# Nanobody substitutions against a putative Hydrogenobaculum peroxiredoxin

The target was a putative peroxiredoxin from an unclassified Hydrogenobaculum, possibly one domain of the protein.

Target sequence: MNILIVVTSNPFSKDFDSVYKLSKALVGKADVTIFLSGNGTYWLSYDMTKQFLDIGVKIIYCAHSARQRGIEESIKSQNFISSSSYDMFRKISEFDKVINFN

Starting nanobody, numbered sequentially along the chain: EVQLVESGGGLVQPGGSLRLSCAASGRSLIEFNTGWFRQAPGQEREFVALIGGSDGITDYSDSAKGRFTISRDNAKNTVYLQMNSLKPEDTGVYFCAAASFEGGLSAYWGQGTQVTVSS

All structures and binding effects here were computed, not measured, and may be mistaken.

## 1. S100→R and G103→P

Together, these CDR3 substitutions were predicted to leave binding about the same. Neither serine nor arginine at binder position 100 held a steady contact. Proline exchanged the glycine's backbone hydrogen bond to target N102 for one to target T8, apparently an even trade. The starting nanobody remained the working design.

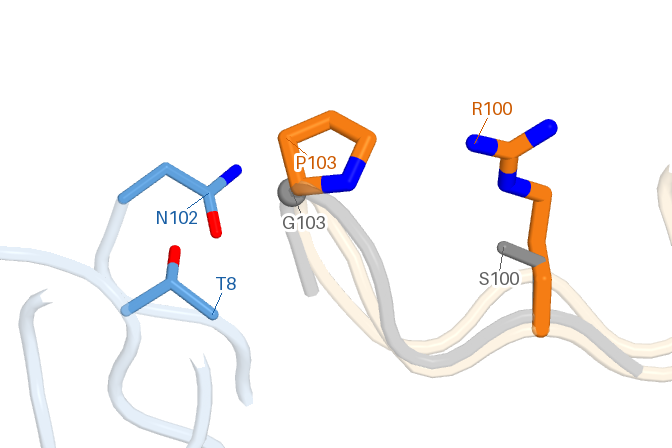
S100→R and G103→P with target T8 and N102; close-ups show old side chains in gray, new ones in orange and target residues in blue. The close-ups each come from a single predicted structure, whose polar contacts are dashed; the text follows the consensus of the predictions, so the two can differ.

## 2. F101→L

With F101→L in CDR3, the variant was about as likely to bind, by the model. Phenylalanine had packed against target F35, S85 and M88, and the smaller leucine lost only M88. A nonaliphatic ring was evidently not essential here, provided the replacement was hydrophobic. Phenylalanine stayed.

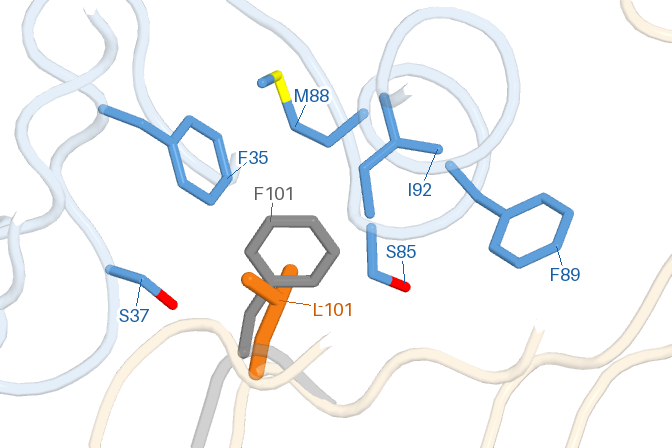
F101→L with target F35, S37, S85, M88, F89 and I92.

## 3. F101→Y

F101→Y also made little difference to predicted binding and was not kept. Tyrosine still lay against target S85 and M88 but left F35, while hydrogen-bonding to the backbone of S85 and F89. The new bonds may have merely repaid the cost of burying a hydroxyl.

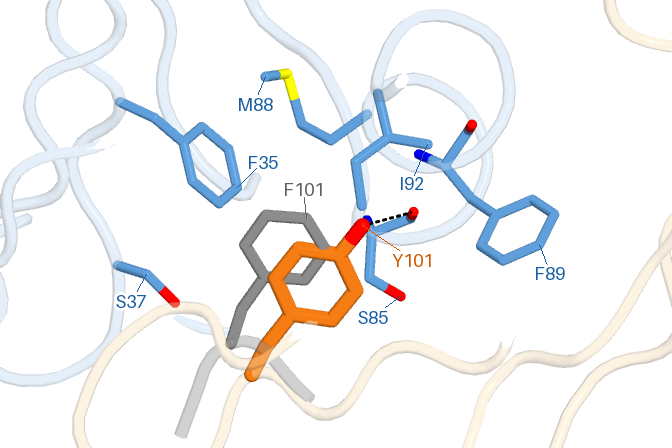
F101→Y with target F35, S37, S85, M88, F89 and I92.

## 4. F101→E

The F101→E variant was expected to be a much weaker binder. Glutamate hydrogen-bonded to target S85 but gave up the packing on F35 and M88. Stripping water from a carboxylate is costly, and these nonpolar neighbors probably offered little in return. The variant was dropped.

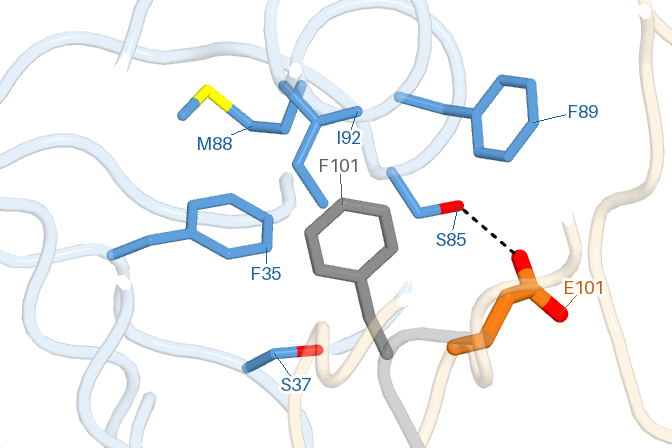
F101→E with target F35, S37, S85, M88, F89 and I92.

## 5. G35→W

G35→W in CDR1 was predicted to diminish binding sharply and was rejected. The glycine had only grazed target F89. With tryptophan, the complex could not be modelled confidently, so no new contacts could be read. One possibility was that the indole took space needed by F89.

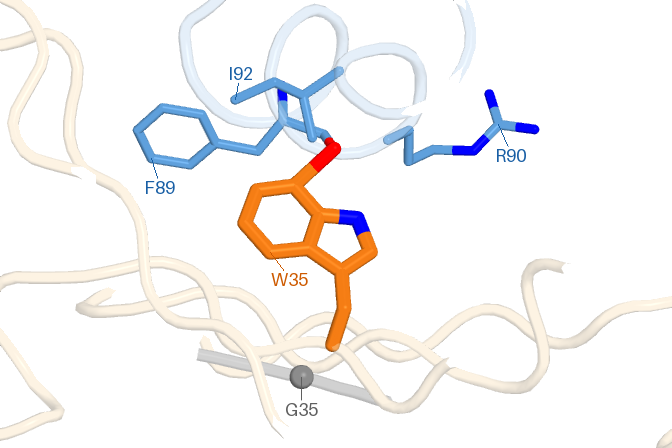
G35→W with target F89, R90 and I92.

## 6. N33→I

N33→I in CDR1 was predicted to boost binding. Asparagine had hydrogen-bonded to target S85 and rested against Y86 and F89. Isoleucine gave up the bond and packed on all of these helix residues, while binder I57 also reached Y86. A branched hydrocarbon probably suited the aromatic surface better than an amide. This variant became the working design.

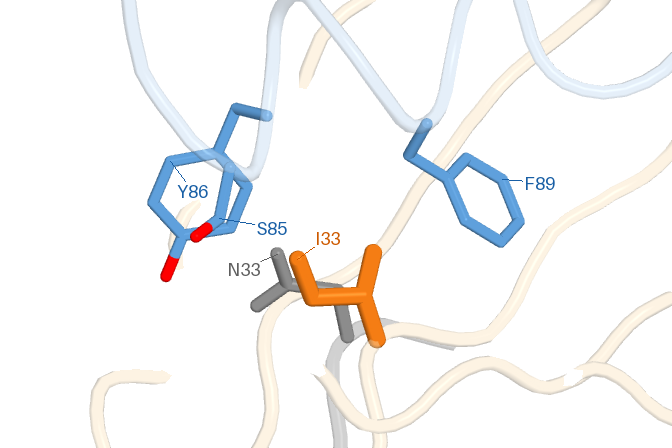
N33→I with target S85, Y86 and F89.

## 7. D55→Y and G103→Q

Pairing D55→Y in CDR2 with G103→Q in CDR3 left the modelled likelihood of binding essentially unchanged. Tyrosine lost the aspartate's hydrogen bond to target Y86, and glutamine lost the backbone bond to target N102. Binder F101 gained packing on target V6 and I92, which may have compensated. Neither substitution was carried forward.

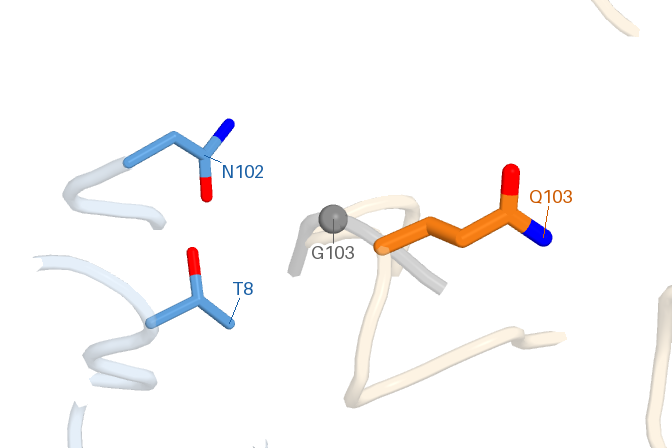
G103→Q with target T8 and N102.

## 8. S100→N and A107→G

A variant with S100→N and A107→G, both in CDR3, was expected to be a stronger binder and became the working design. Binder position 100 still had no steady partner, and position 107 went from brushing target I92 to brushing V98.

The larger changes lay elsewhere. Binder F101 extended to target V6 and I92, and E102 settled against target G38, while binder G103, L105 and F47 lost contacts. The loop may have reseated more favorably, but neither substitution could be credited alone.

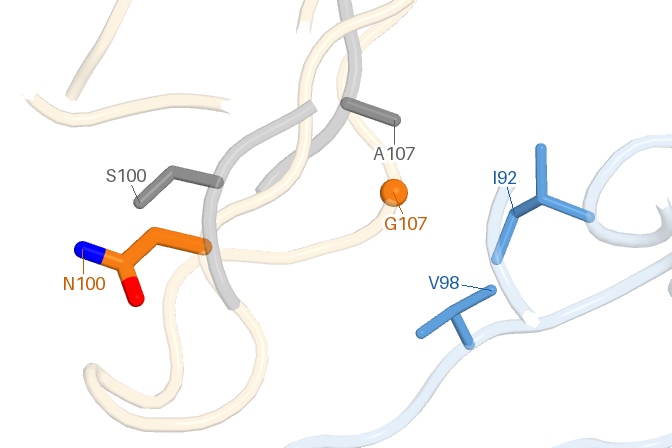
S100→N and A107→G with target I92 and V98.

## 9. I30→T and N100→S

I30→T in CDR1, combined with the reversion N100→S, made the nanobody less likely to bind, by the model. Neither position held a steady contact before or after, but binder F101 withdrew from target V6 and I92. This fitted an indirect role for the asparagine in shaping CDR3, although the threonine could also have been responsible. Both substitutions were discarded.

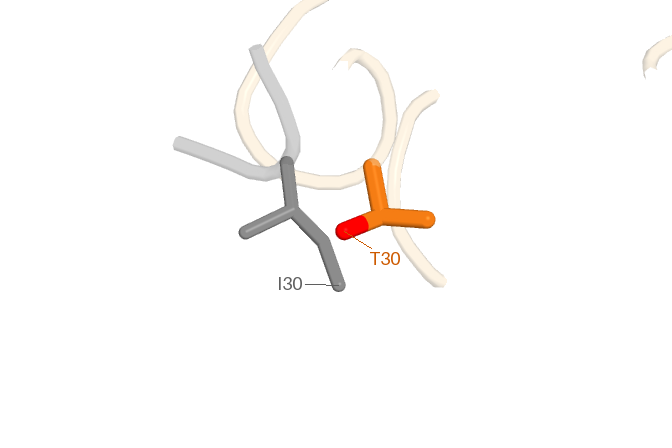
I30→T, with no target residue near enough to be drawn.

## 10. I33→F and D59→Y

Predicted binding fell steeply with I33→F in CDR1 and D59→Y in CDR2. Phenylalanine covered the same target residues as isoleucine, S85, Y86 and F89, whereas tyrosine forfeited the aspartate's salt bridge to target R90. Binder F101 again lost target V6 and I92. The missing charge pair, crowding by the larger ring, or both could have been the cause. The working design stood.

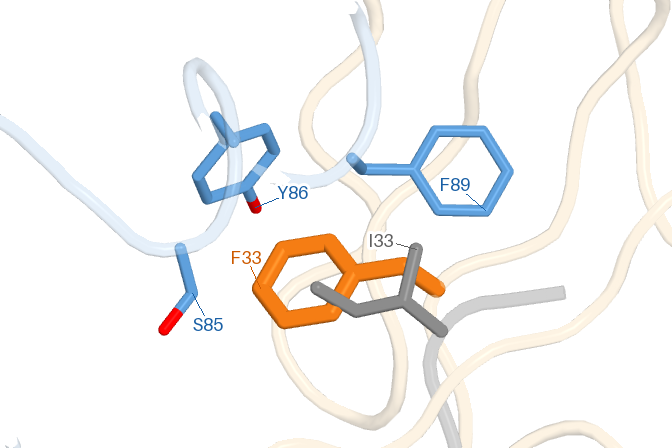
I33→F with target S85, Y86 and F89.

## 11. G104→Y

G104→Y in CDR3 made binding far less likely, by the model, and was set aside. Glycine had lightly touched target T8, N100 and N102, and tyrosine added no firm contact. Binder E102 lost its salt bridge to target R69, and S106 its backbone bond to target N100. The loop may have needed glycine's small size or backbone freedom.

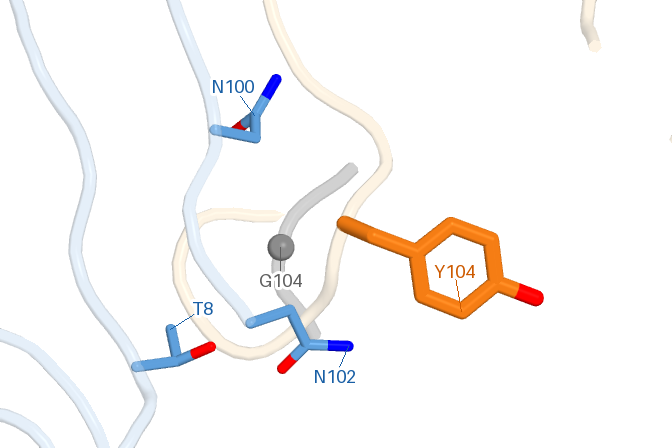
G104→Y with target T8, N100 and N102.

## 12. E102→Q

The CDR3 variant E102→Q was expected to bind about as well as the working design. Glutamine preserved the backbone bond to target S37 and the packing on G38, losing the salt bridge to R69. That charge pair therefore seemed to contribute little. Glutamate was retained.

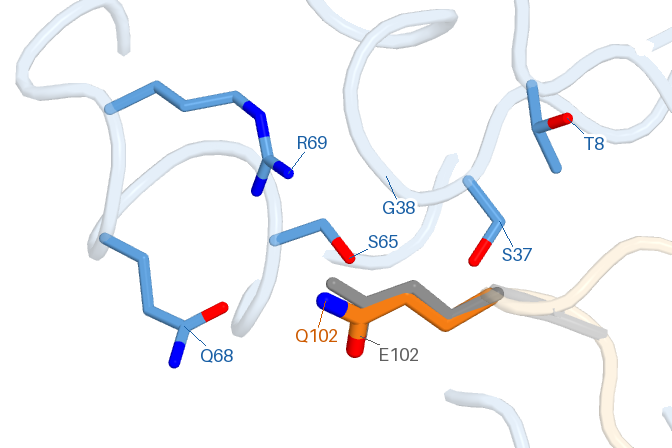
E102→Q with target T8, S37, G38, S65, Q68 and R69.

## 13. E102→R and G104→S

Introducing E102→R and G104→S together in CDR3 was predicted to diminish binding greatly. Arginine only skimmed target T8 and S37, losing the glutamate's hold on S37, G38 and R69. Serine made no firm contact, and binder S106 again lost its bond to target N100. Repulsion from R69 and loss of the glycine were both plausible causes. Neither substitution was adopted.

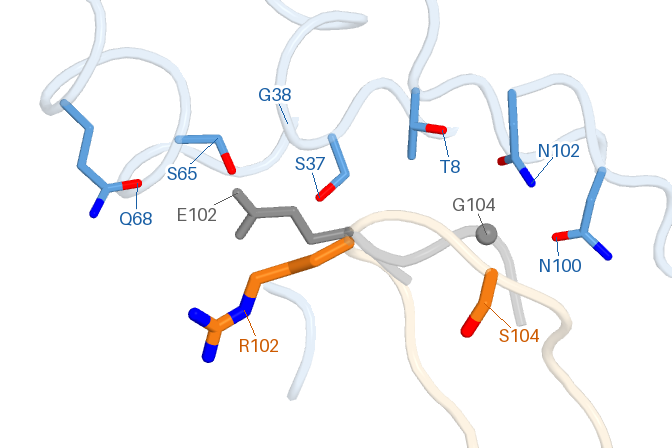
E102→R and G104→S with target T8, S37, G38, S65, Q68, N100 and N102.

## 14. S106→F

S106→F in CDR3 gave what was expected to be a weaker binder. The ring packed on target strand residues V6, V98 and N100, but the serine's backbone bond to N100 disappeared. Its bulk may have pushed the loop out of hydrogen-bonding position, so more packing brought no benefit. Serine stayed.

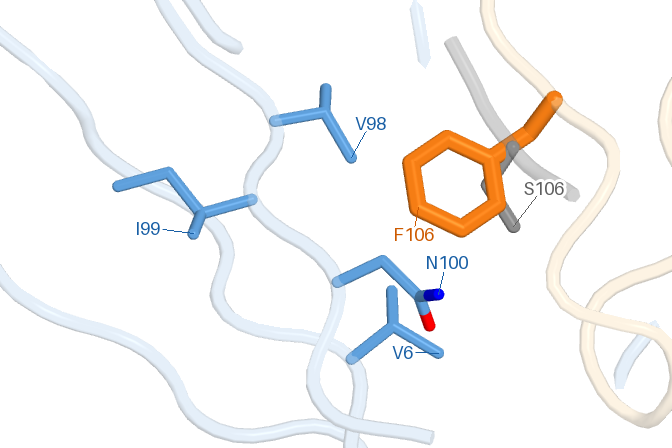
S106→F with target V6, V98, I99 and N100.

## 15. E102→D

Shortening the CDR3 acid with E102→D had no appreciable effect on predicted binding. Aspartate lost the salt bridge to target R69 but hydrogen-bonded to S37, S65 and the backbone of G38. As with glutamine, this polar patch seemed to accept alternative arrangements. The working design was unchanged.

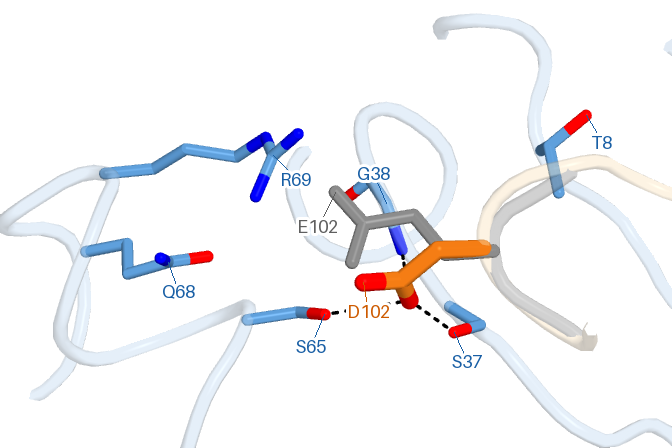
E102→D with target T8, S37, G38, S65, Q68 and R69.

## 16. S106→Y

By the model, S106→Y left the nanobody much less likely to bind. Tyrosine packed on target V98 and N100 and hydrogen-bonded to the V98 backbone, but like phenylalanine it lost the backbone bond to N100. Bulk was again a plausible cause, though the contacts did not explain the steeper fall. It was rejected.

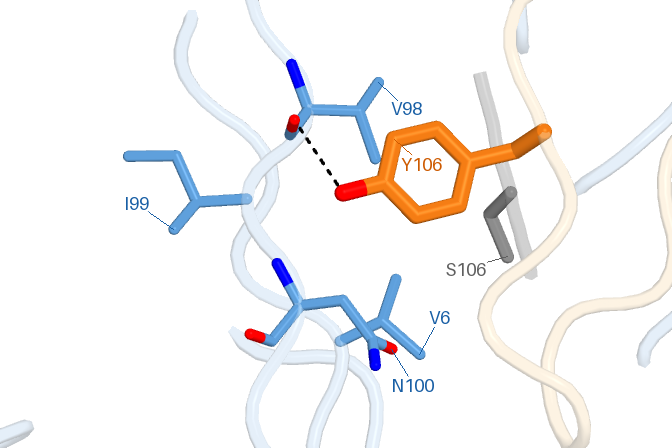
S106→Y with target V6, V98, I99 and N100.

## 17. F101→Y

Applied to the current working design, F101→Y was predicted to diminish binding. Tyrosine kept the packing on target V6, F35, S85, M88 and F89 but lost I92, and formed none of the hydrogen bonds seen in variant 3. The reseated loop may have left the hydroxyl buried without a partner, which would explain why a once neutral substitution became costly. Phenylalanine remained.

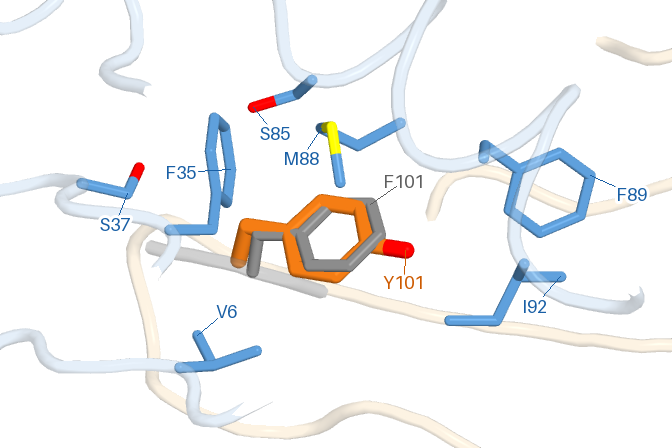
F101→Y with target V6, F35, S37, S85, M88, F89 and I92.

## 18. F101→D

With F101→D, the nanobody was expected to be a far weaker binder. Aspartate replaced all of the ring's packing with a hydrogen bond to target S85. Binder L105 moved against target V6 and F35 without making up the loss. As with glutamate, a charge seemed ill suited to this hydrophobic pocket, and the variant was dropped.

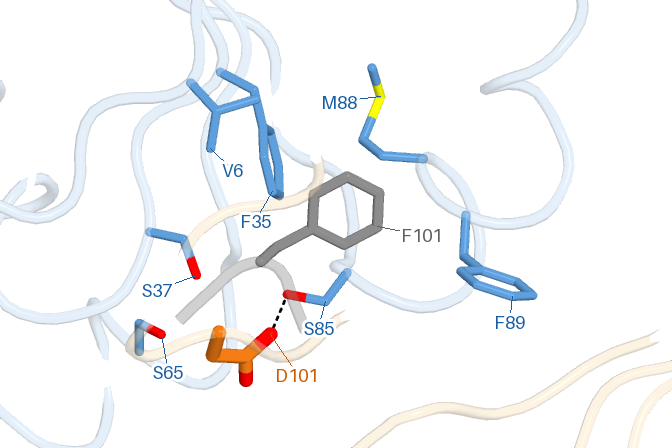
F101→D with target V6, F35, S37, S65, S85, M88 and F89.

## What the predictions favored

The best design was variant 8, carrying N33→I, S100→N and A107→G. It was expected to be a much stronger binder than the starting nanobody, and its interface was modelled with confidence.

Final sequence: EVQLVESGGGLVQPGGSLRLSCAASGRSLIEFITGWFRQAPGQEREFVALIGGSDGITDYSDSAKGRFTISRDNAKNTVYLQMNSLKPEDTGVYFCAAANFEGGLSGYWGQGTQVTVSS

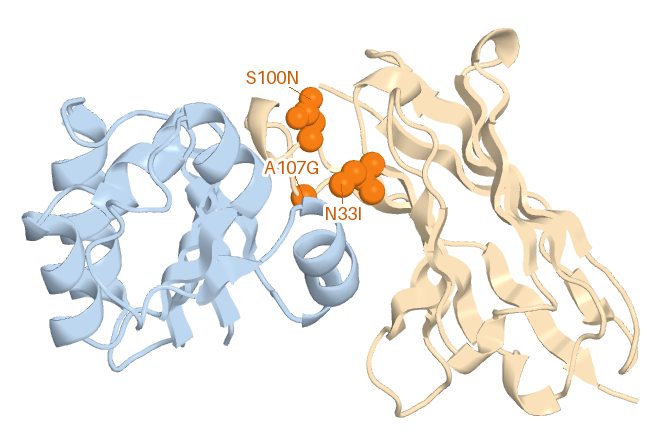
The whole final complex, with the target in pale blue, the binder in pale orange and side chains that differ from the start as orange spheres.

The predictions favored nonpolar cover for the target helix spanning S85 to S93. Binder I33 and L50 covered Y86 and F89, supported along the helix by A97, A99 and framework residues F37, F47 and W109. Binder D59 paired with target R90, although its contribution was never isolated.

Binder position 101 called for a hydrophobic side chain, with phenylalanine filling the pocket lined by target V6, F35, S85, M88, F89 and I92. Position 102 accepted glutamate, glutamine or aspartate near target S37 and G38. N100 and G107 in the binder were favored as a pair, probably through loop shape.

The predictions argued for keeping binder G35, G104 and S106 small, and against acids at 101, tyrosine there in the final loop, and arginine at 102 combined with serine at 104. They favored hydrophobic packing where there was room for it, with the CDR3 backbone still bonded to target S37 and N100.